Interviewer: This site mixes greasy helical side chains with lysines, then runs into a strand bearing acidic groups. How does one antibody serve both surfaces? The target is a RelE/ParE family plasmid stabilization protein from Capnocytophaga.

Target sequence: MEIIWSKGAIRSLNATLKYWIKHNKSDAYSKKLYKMVSDELSNLSEKIESKVLVPFFEPDKILIDKKYSIFYKVNWENNELLIVRFWDNRRNPANLKLKIKEL

Starting antibody Fv, numbered sequentially along each chain: VH: QVQLVQSGGGVVQPRRSLRLSCAASGFDSIIGTEHWVRQAPGKGLEWVAVIEVILGNTYYADSVKGRFTVSRDNSKNTLYLQMNSLRAEDTSVYYCARAELNVIEEYVSFIGMDTWGQGTLVTVSS VL: QPVLTQPPSASGSPGQRVTISCSGSSSNIGSRRINWYQQLPGTAPKLLIYSNSYRASGVPDRFSGSKSGTSASLAISGLQSEDEAVYYCAAREGPGSLIWVFGGGTKLTVL

Predicted starting complex, target first:
Amino acid sequence: MEIIWSKGAIRSLNATLKYWIKHNKSDAYSKKLYKMVSDELSNLSEKIESKVLVPFFEPDKILIDKKYSIFYKVNWENNELLIVRFWDNRRNPANLKLKIKEL
Amino acid sequence: QVQLVQSGGGVVQPRRSLRLSCAASGFDSIIGTEHWVRQAPGKGLEWVAVIEVILGNTYYADSVKGRFTVSRDNSKNTLYLQMNSLRAEDTSVYYCARAELNVIEEYVSFIGMDTWGQGTLVTVSS
Amino acid sequence: QPVLTQPPSASGSPGQRVTISCSGSSSNIGSRRINWYQQLPGTAPKLLIYSNSYRASGVPDRFSGSKSGTSASLAISGLQSEDEAVYYCAAREGPGSLIWVFGGGTKLTVL
């Protein structure tokens, strides 16, 4: 499946990667985090496409490095995995807004 | 405000080497890909190579694999194409391009190469 | 070796509608979104249409794109002399790939 990010999700991921580069004065963790995100989304895409995983909630979620949640939805018409939100689990959950626009 | 400024190029003999440079400015995102695309005189566009900005993973067209190397200096926001073992068929205008993630009504995808450099002519002639 | 097949030329008169086709396979157009690029003489290519049907910034709404199966189409209505250019379709090739493939290009002449 093709992976499509919402505006809010990609902005949150970019901000997180830039934060860790500045905080650590190194890109080592940001590279690791981005690779974990990429690998987990590829694995999720395969499981959904092969029907090993059938999403129960809409949106549903996966965890990354125990610190981040990725909320996703499937666009079956275009065979796309829609990434609705990239969320730091330490943030106030009342600020979590899951708005989805179909492509 | 975003731009790609190319440098390098020129006339070189076969089997020689040349390095092209492409300086990026005005981009806020560190997520995306940077590409080399070439166009032989009077011909169409041919995709050559890609590098992932943050991970540094690279992929090449079969026509250049083993001879060309794409790299990026992230501290200078500069993309490079090292061209070795040059052949006459490598004669082309070389473009660098960036596929930045842009918003489509709430969603962002790889929208393709939305920013292009001005092009650099490489002529391989004996 | 263009993986995507386009007619080498197209023509139309000012005010008419022209359609440019692009044929691919299940590994590119069939499973991926398609883009269109415009190249004016002596200039770098410019993104025209992305994600099958979305216009890039500053592109007039007389340009439209569509996709069906393994084929795509660029339509230009209200044709103008400034539309004289080479038009390329492009798509990603294969699952999870960062590789792009281009069509051979269509030279549009405005008569």
């Amino acid at each position: 499946m093709e992976i499509i990010w919402s505006k809010g999700a990609i902005r949150s991921l970019n901000a997180t990667l830039k934060y860790w580069i500045k905080h650590n004065k190194s890109d080592a963790y940001s590279k690791k985090l981005y690779k974990m995100v990429s690998d987990e989304l590829s694995n999720l895409s395969e499981k959904i496409e092969s029907k090993v995983l059938v999403p129960f909630f809409e949106p549903d979620k996966i965890l990354i490095d125990k610190k981040y949640s990725i909320f996703y939805k499937v666009n079956w018409e275009n065979n796309e995995l829609l990434i609705v939100r990239f969320w730091d689990n330490r943030r106030n959950p009342a600020n979590l807004k899951l708005k989805i626009k179909e492509l | 405000q975003v731009q790609l400024v190319q440098s390098g190029g020129g006339v070189v003999q076969p089997r020689r080497s040349l390095r092209l440079s492409c300086a990026a400015s005005g981009f806020d995102s560190i997520i995306g890909t940077e590409h080399w695309v070439r166009q032989a005189p009077g011909k169409g566009l041919e995709w050559v190579a890609v590098i992932e900005v943050i991970l540094g993973n690279t992929y090449y067209a079969d026509s250049v694999k083993g001879r060309f190397t794409v790299s990026r200096d992230n501290s200078k926001n500069t993309l490079y194409l090292q061209m070795n073992s040059l052949r006459a068929e490598d004669t082309s205008v070389y473009y660098c391009a960036r596929a930045e993630l842009n918003v489509i009504e709430e969603y962002v995808s790889f929208i393709g190469m939305d920013t292009w450099g001005q092009g650099t002519l490489v002529t391989v002639s004996s | 070796q263009p993986v995507l097949t386009q007619p080498p030329s197209a023509s139309g008169s000012p005010g008419q509608r022209v359609t440019i086709s692009c044929s691919g396979s299940s590994s590119n157009i069939g499973s991926r979104r398609i883009n269109w690029y415009q190249q004016l003489p002596g200039t770098a290519p410019k993104l025209l249409i992305y994600s099958n049907s979305y216009r890039a910034s500053g592109v007039p709404d007389r340009f439209s794109g569509s996709k069906s199966g393994t084929s795509a189409s660029l339509a230009i209505s209200g044709l103008q002399s400034e539309d004289e250019a080479v038009y390329y379709c492009a798509a990603r090739e294969g699952p999870g790939s960062l590789i792009w493939v281009f069509g051979g290009g269509t030279k549009l002449t405005v008569l």

Designer: Initially, heavy-chain CDR-H1 and CDR-H2 lie against the helices, CDR-H3 reaches the N-terminal strand, and light-chain arginines meet target glutamates. Every structure and binding outcome here is computed, not measured.

Interviewer: Are heavy-chain Ile30 to Val, Val103 to Phe and Ile111 to Gly together expected to enhance or reduce affinity?

Designer: Neither, so the start remains the working design. In CDR-H1, valine keeps isoleucine's backbone hydrogen bond to target Asn14 and its packing against Leu17 and Lys18. In CDR-H3, Phe103 adds contact with target Lys7, while position 111 has no steady partner either way.

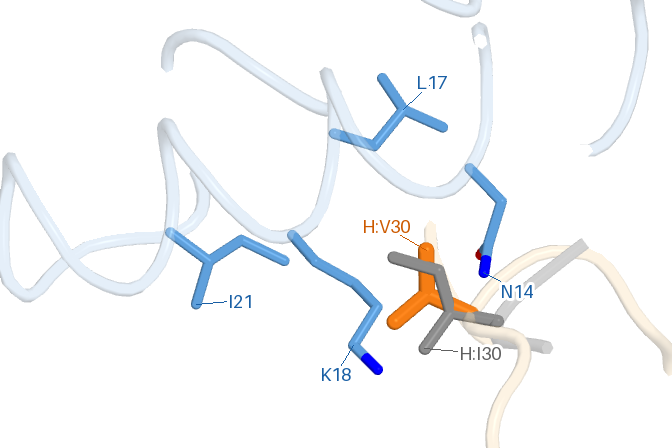
Heavy-chain Ile30 to Val by target Asn14, Leu17 and Lys18, with the old side chain gray, the new orange and target residues blue. Only one of the repeated predictions is pictured each time, with dashes for its possible hydrogen bonds; only those that persist from model to model count as bonds in the text.

Interviewer: Is heavy-chain Ile30 to Val alone better, worse or the same?

Designer: About the same, in the prediction. The same contacts survive, so isoleucine's extra carbon seems dispensable.

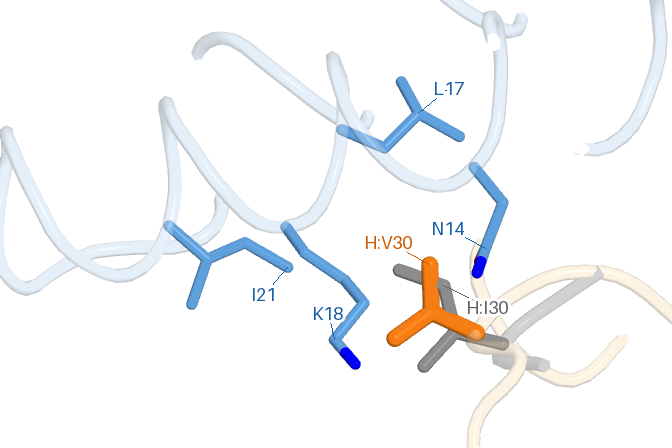
Heavy-chain Ile30 to Val near target Asn14, Leu17, Lys18 and Ile21.

Interviewer: What is the expected outcome of heavy-chain Ile30 to Asp with Ile54 to Arg?

Designer: Greatly diminished predicted binding, with no reliable pose. Ile30 rests on target Leu17 and Lys18, and Ile54, in CDR-H2, on target Lys31 and Tyr34. Burying charge there is plausibly costly, though either edit could be responsible.

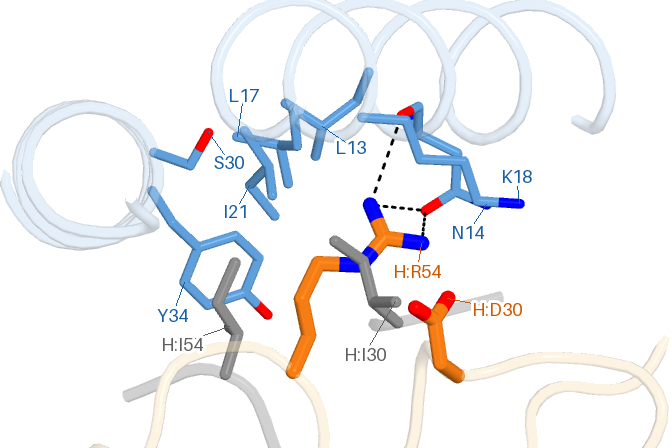
Heavy-chain Ile30 to Asp and Ile54 to Arg, with target Leu17, Lys18 and Tyr34.

Interviewer: Do heavy-chain Leu55 to Gly and Ile104 to Glu weaken or strengthen the grip?

Designer: They strengthen the predicted grip, and this becomes the working design. Leu55 packs against target Lys31, Tyr34 and Lys35, whereas glycine only grazes Tyr34. Position 104 in CDR-H3, previously unengaged, gains a backbone hydrogen bond to target Lys7. Glutamate may suit that positive neighborhood, but neither edit is isolated.

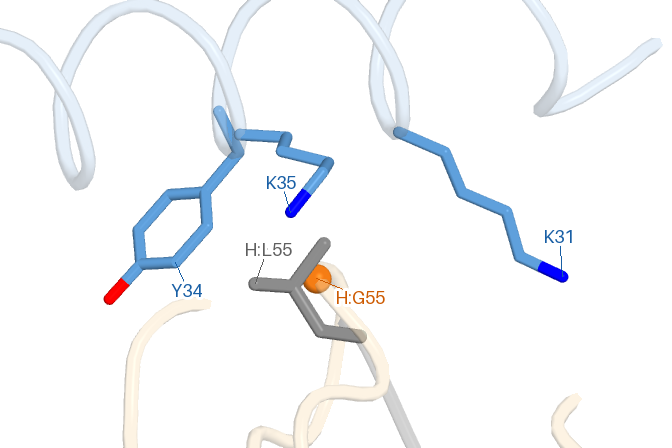
Heavy-chain Leu55 to Gly beside target Lys31, Tyr34 and Lys35.

Interviewer: Should heavy-chain Val103 to Phe with light-chain Gly96 to Asn enhance or reduce affinity?

Designer: Neither is expected. Phe103 keeps a backbone bond to target Lys7 and adds packing on Ile10 and Arg11. In CDR-L3, Gly96 brushes target Ser42, while asparagine finds no steady partner. Extra contact need not bring a gain.

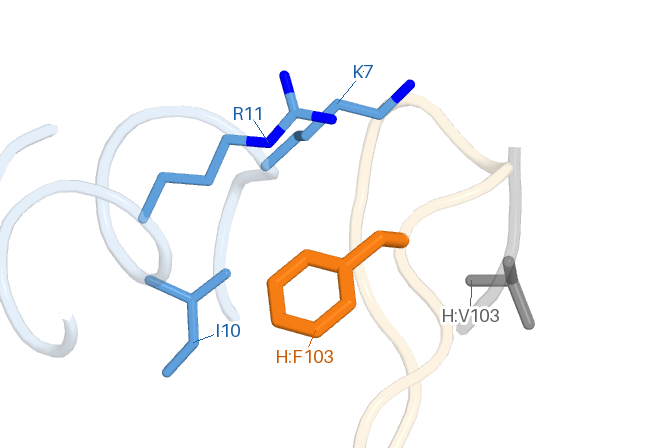
Heavy-chain Val103 to Phe with target Lys7, Ile10 and Arg11.

Interviewer: How does heavy-chain Ser29 to Asn compare with the working design?

Designer: It is modelled as about the same. Serine's hydrogen bond to target Asn14 gives way to a glancing contact, suggesting that bond contributes little.

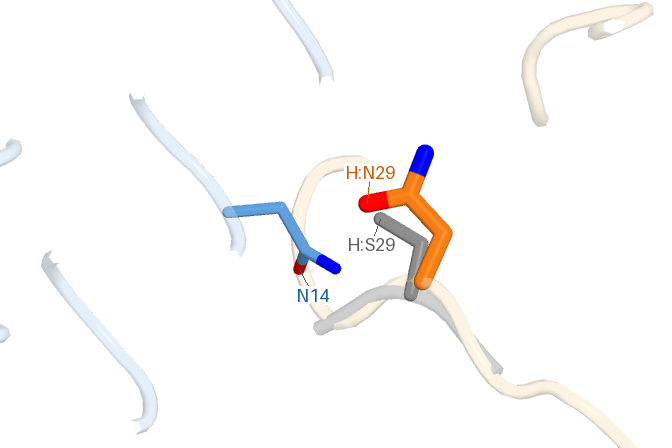
Heavy-chain Ser29 to Asn next to target Asn14.

Interviewer: What is expected from heavy-chain Val108 to Ala?

Designer: Improved predicted binding, so the edit is carried forward. Both residues pair backbone to backbone with target Trp5. The contacts don't explain the gain, though a smaller side chain may let CDR-H3 settle against the strand.

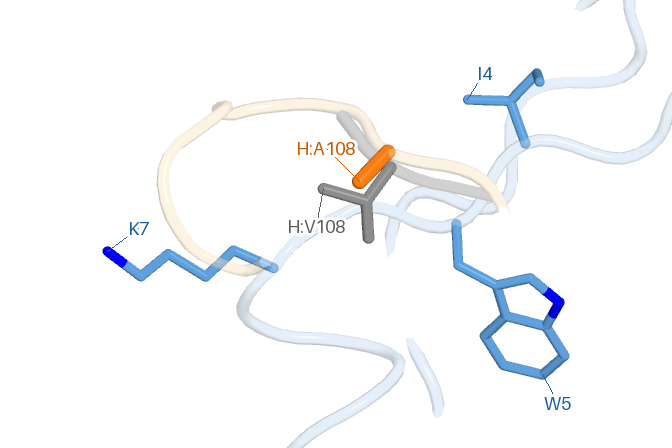
Heavy-chain Val108 to Ala alongside target Ile4, Trp5 and Lys7.

Interviewer: Do heavy-chain Ser29 to Gly and light-chain Arg92 to Gln loosen or tighten the hold?

Designer: They loosen it in the model. Position 29 only brushes target Asn14 either way, but neutral glutamine loses the CDR-L3 salt bridge to target Glu2, the likelier cause.

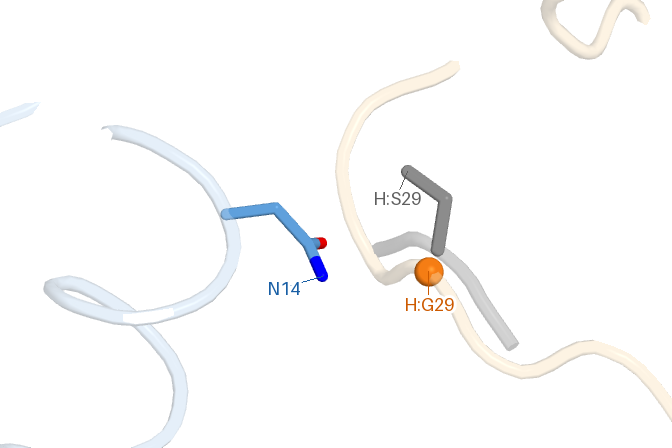
Heavy-chain Ser29 to Gly near target Asn14.

Interviewer: Are heavy-chain Asn57 to Leu and Glu106 to Ser, plus light-chain Arg33 to Tyr, enhancing or reducing?

Designer: Expected to be reducing. Position 57 stays unengaged, and Ser106 loses the backbone pairing with target Lys7. In CDR-L1, Tyr33 packs on target Glu2 and Ile4 but replaces the salt bridge to Glu80 with a hydrogen bond. Either loss could matter.

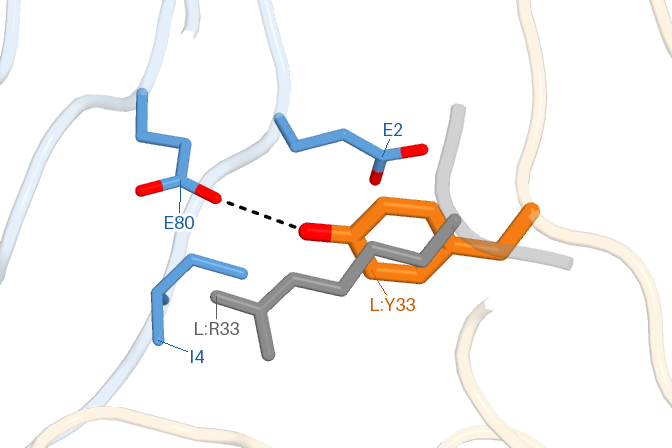
Light-chain Arg33 to Tyr among target Glu2, Ile4 and Glu80.

Interviewer: Is heavy-chain Ser109 to Ile better, worse or the same?

Designer: Probably worse, though the prediction is uncertain. Serine skims target Glu2, Ile3 and Ile4; isoleucine makes no steady contact, and light-chain Arg33 leaves target Ile4. Branched bulk may fit poorly beside this strand.

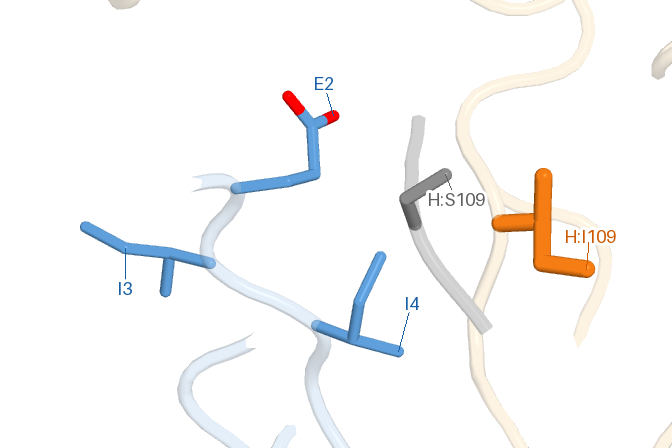
Heavy-chain Ser109 to Ile by target Glu2, Ile3 and Ile4.

Interviewer: What outcome is expected for heavy-chain Ile30 to Phe?

Designer: Greatly diminished predicted binding. The backbone bond to target Asn14 persists, but packing shifts from Leu17 and Lys18 to Lys18 and Ile21. Since valine is tolerated, this spot seems to prefer a compact aliphatic group to a ring.

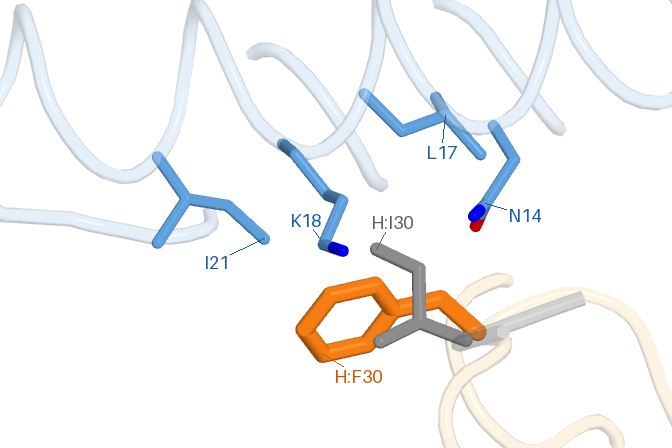
Heavy-chain Ile30 to Phe against target Leu17, Lys18 and Ile21.

Interviewer: Does light-chain Arg92 to Ser weaken or strengthen the grip?

Designer: It weakens the computed grip. The salt bridge to target Glu2 disappears, and although light-chain Arg33 takes up that partner, it apparently cannot compensate. This lone edit points to arginine's charge and reach.

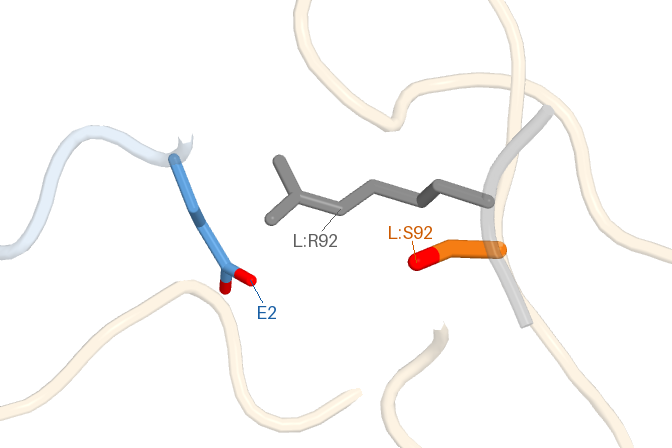
Light-chain Arg92 to Ser with target Glu2.

Interviewer: Would heavy-chain Ile30 to Phe with light-chain Arg33 to Phe raise or lower affinity?

Designer: They are expected to lower it greatly. Phe30 touches target Leu17, Lys18 and Ile21 but loses the Asn14 bond, and heavy-chain Asp28 lets go of target Lys18. Phe33 contacts target Glu2 and Ile4 but forfeits the Glu80 salt bridge. Phe30 alone already fares badly, leaving Phe33's share unclear.

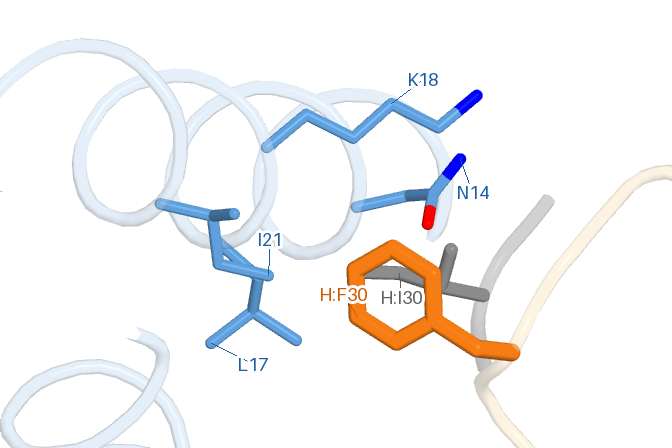
Heavy-chain Ile30 to Phe beside target Asn14, Leu17, Lys18 and Ile21.

Interviewer: How does heavy-chain Glu106 to Gln, with light-chain Ser31 to Gly and Arg92 to Tyr, compare?

Designer: Worse, by prediction. Gln106 preserves the backbone pairing with target Lys7. Gly31 gives up a faint touch on target Glu2, and Tyr92 loses the salt bridge to it, which fits the other replacements of Arg92.

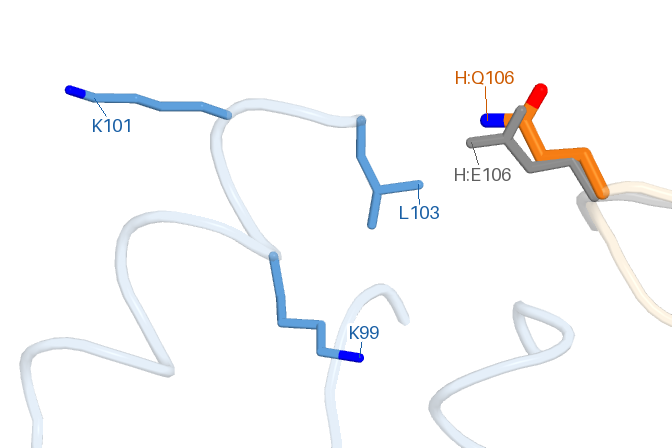
Heavy-chain Glu106 to Gln with target Lys99, Lys101 and Leu103.

Interviewer: What is expected of light-chain Arg32 to Tyr with Arg92 to Tyr?

Designer: Greatly diminished predicted binding. Tyr32 packs on target Glu2, which Arg32 only skims, but Tyr92 has no steady contact. Packing seems a poor substitute for two positive charges near that glutamate.

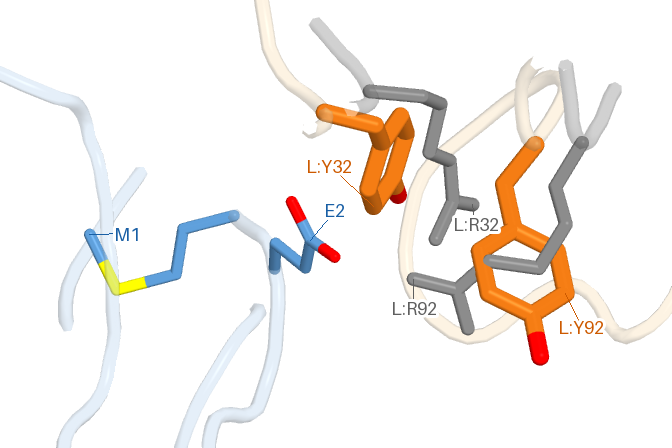
Light-chain Arg32 to Tyr and Arg92 to Tyr near target Met1 and Glu2.

Interviewer: What do heavy-chain Tyr107 to Asp and light-chain Arg33 to His and Arg92 to Asn do to the grip?

Designer: They greatly weaken the predicted grip, and no trustworthy pose emerges. The edits remove the ring resting on target Ser6 and Leu82 and the arginines bridging to Glu80 and Glu2, so the blame cannot be divided.

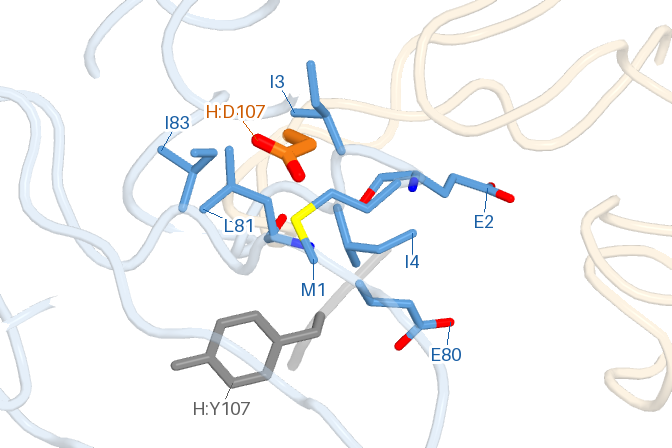
Heavy-chain Tyr107 to Asp, overlaid on the earlier pose, with target Glu2, Ile4 and Glu80.

Interviewer: Are heavy-chain Asn57 to Arg and light-chain Gly94 to Arg and Gly96 to Asn enhancing or reducing?

Designer: Expected to be enhancing, and all three enter the working design. None of the old residues has a steady contact. Now Arg57 grazes target Ser38 and Asp39, Arg94 remains unengaged, and Asn96 hydrogen-bonds to the backbone of target Met1 and Ile3 while packing on Glu2 and Ile3. An amide suits exposed backbone, but Asn96 brings no gain in its earlier pairing, so the arginines may contribute.

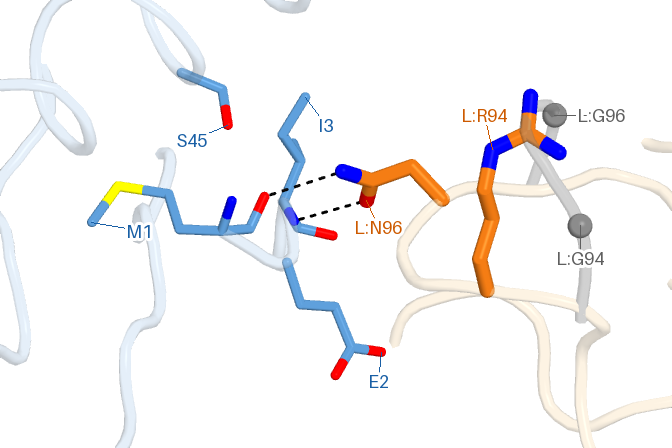
Light-chain Gly96 to Asn and Gly94 to Arg by target Met1, Glu2 and Ile3, with the old binder overlaid on the new pose.

Interviewer: Is heavy-chain Ile30 to Val with Glu104 to Ile better, worse or the same?

Designer: About the same in the model, so the working design stands. Valine again preserves the contacts, and Ile104 loses only a faint touch on target Lys7, suggesting Glu104 is not essential here.

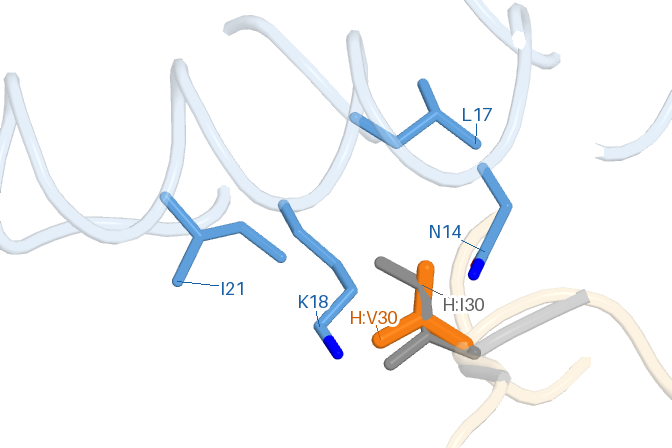
Heavy-chain Ile30 to Val amid target Asn14, Leu17, Lys18 and Ile21.

Interviewer: Which design is best overall?

Designer: The one with heavy-chain Gly55, Arg57, Glu104 and Ala108 and light-chain Arg94 and Asn96. Its predicted binding is far better than the start's, with moderate confidence in the interface.

Final sequence: VH: QVQLVQSGGGVVQPRRSLRLSCAASGFDSIIGTEHWVRQAPGKGLEWVAVIEVIGGRTYYADSVKGRFTVSRDNSKNTLYLQMNSLRAEDTSVYYCARAELNVEEEYASFIGMDTWGQGTLVTVSS VL: QPVLTQPPSASGSPGQRVTISCSGSSSNIGSRRINWYQQLPGTAPKLLIYSNSYRASGVPDRFSGSKSGTSASLAISGLQSEDEAVYYCAARERPNSLIWVFGGGTKLTVL

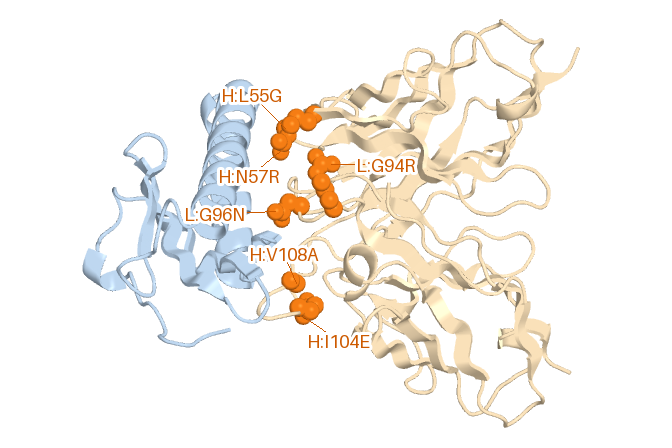
The final complex, with the target pale blue, the binder pale orange and changed side chains as orange spheres.

Interviewer: What does this target want from a binder?

Designer: On the helices, the predictions favor compact aliphatic side chains: heavy-chain Ile30 or Val30 against target Leu17 and Lys18, and Ile31 and Ile54 around target Tyr34. Heavy-chain Asp28 pairs with target Lys18. Along the strand, they favor backbone pairing from heavy-chain Glu106 and a small Ala108, with Tyr107 covering target Ile4 and Leu82.

In the light chain, they favor Arg33 facing target Glu2 and Glu80, Asn96 beside the N-terminal backbone, and keeping Arg92, although its salt bridge is absent from the final model. They disfavor a ring at heavy-chain 30, charging heavy-chain 30 and 54 together, stripping positive charge from around target Glu2, and probably bulk at heavy-chain 109.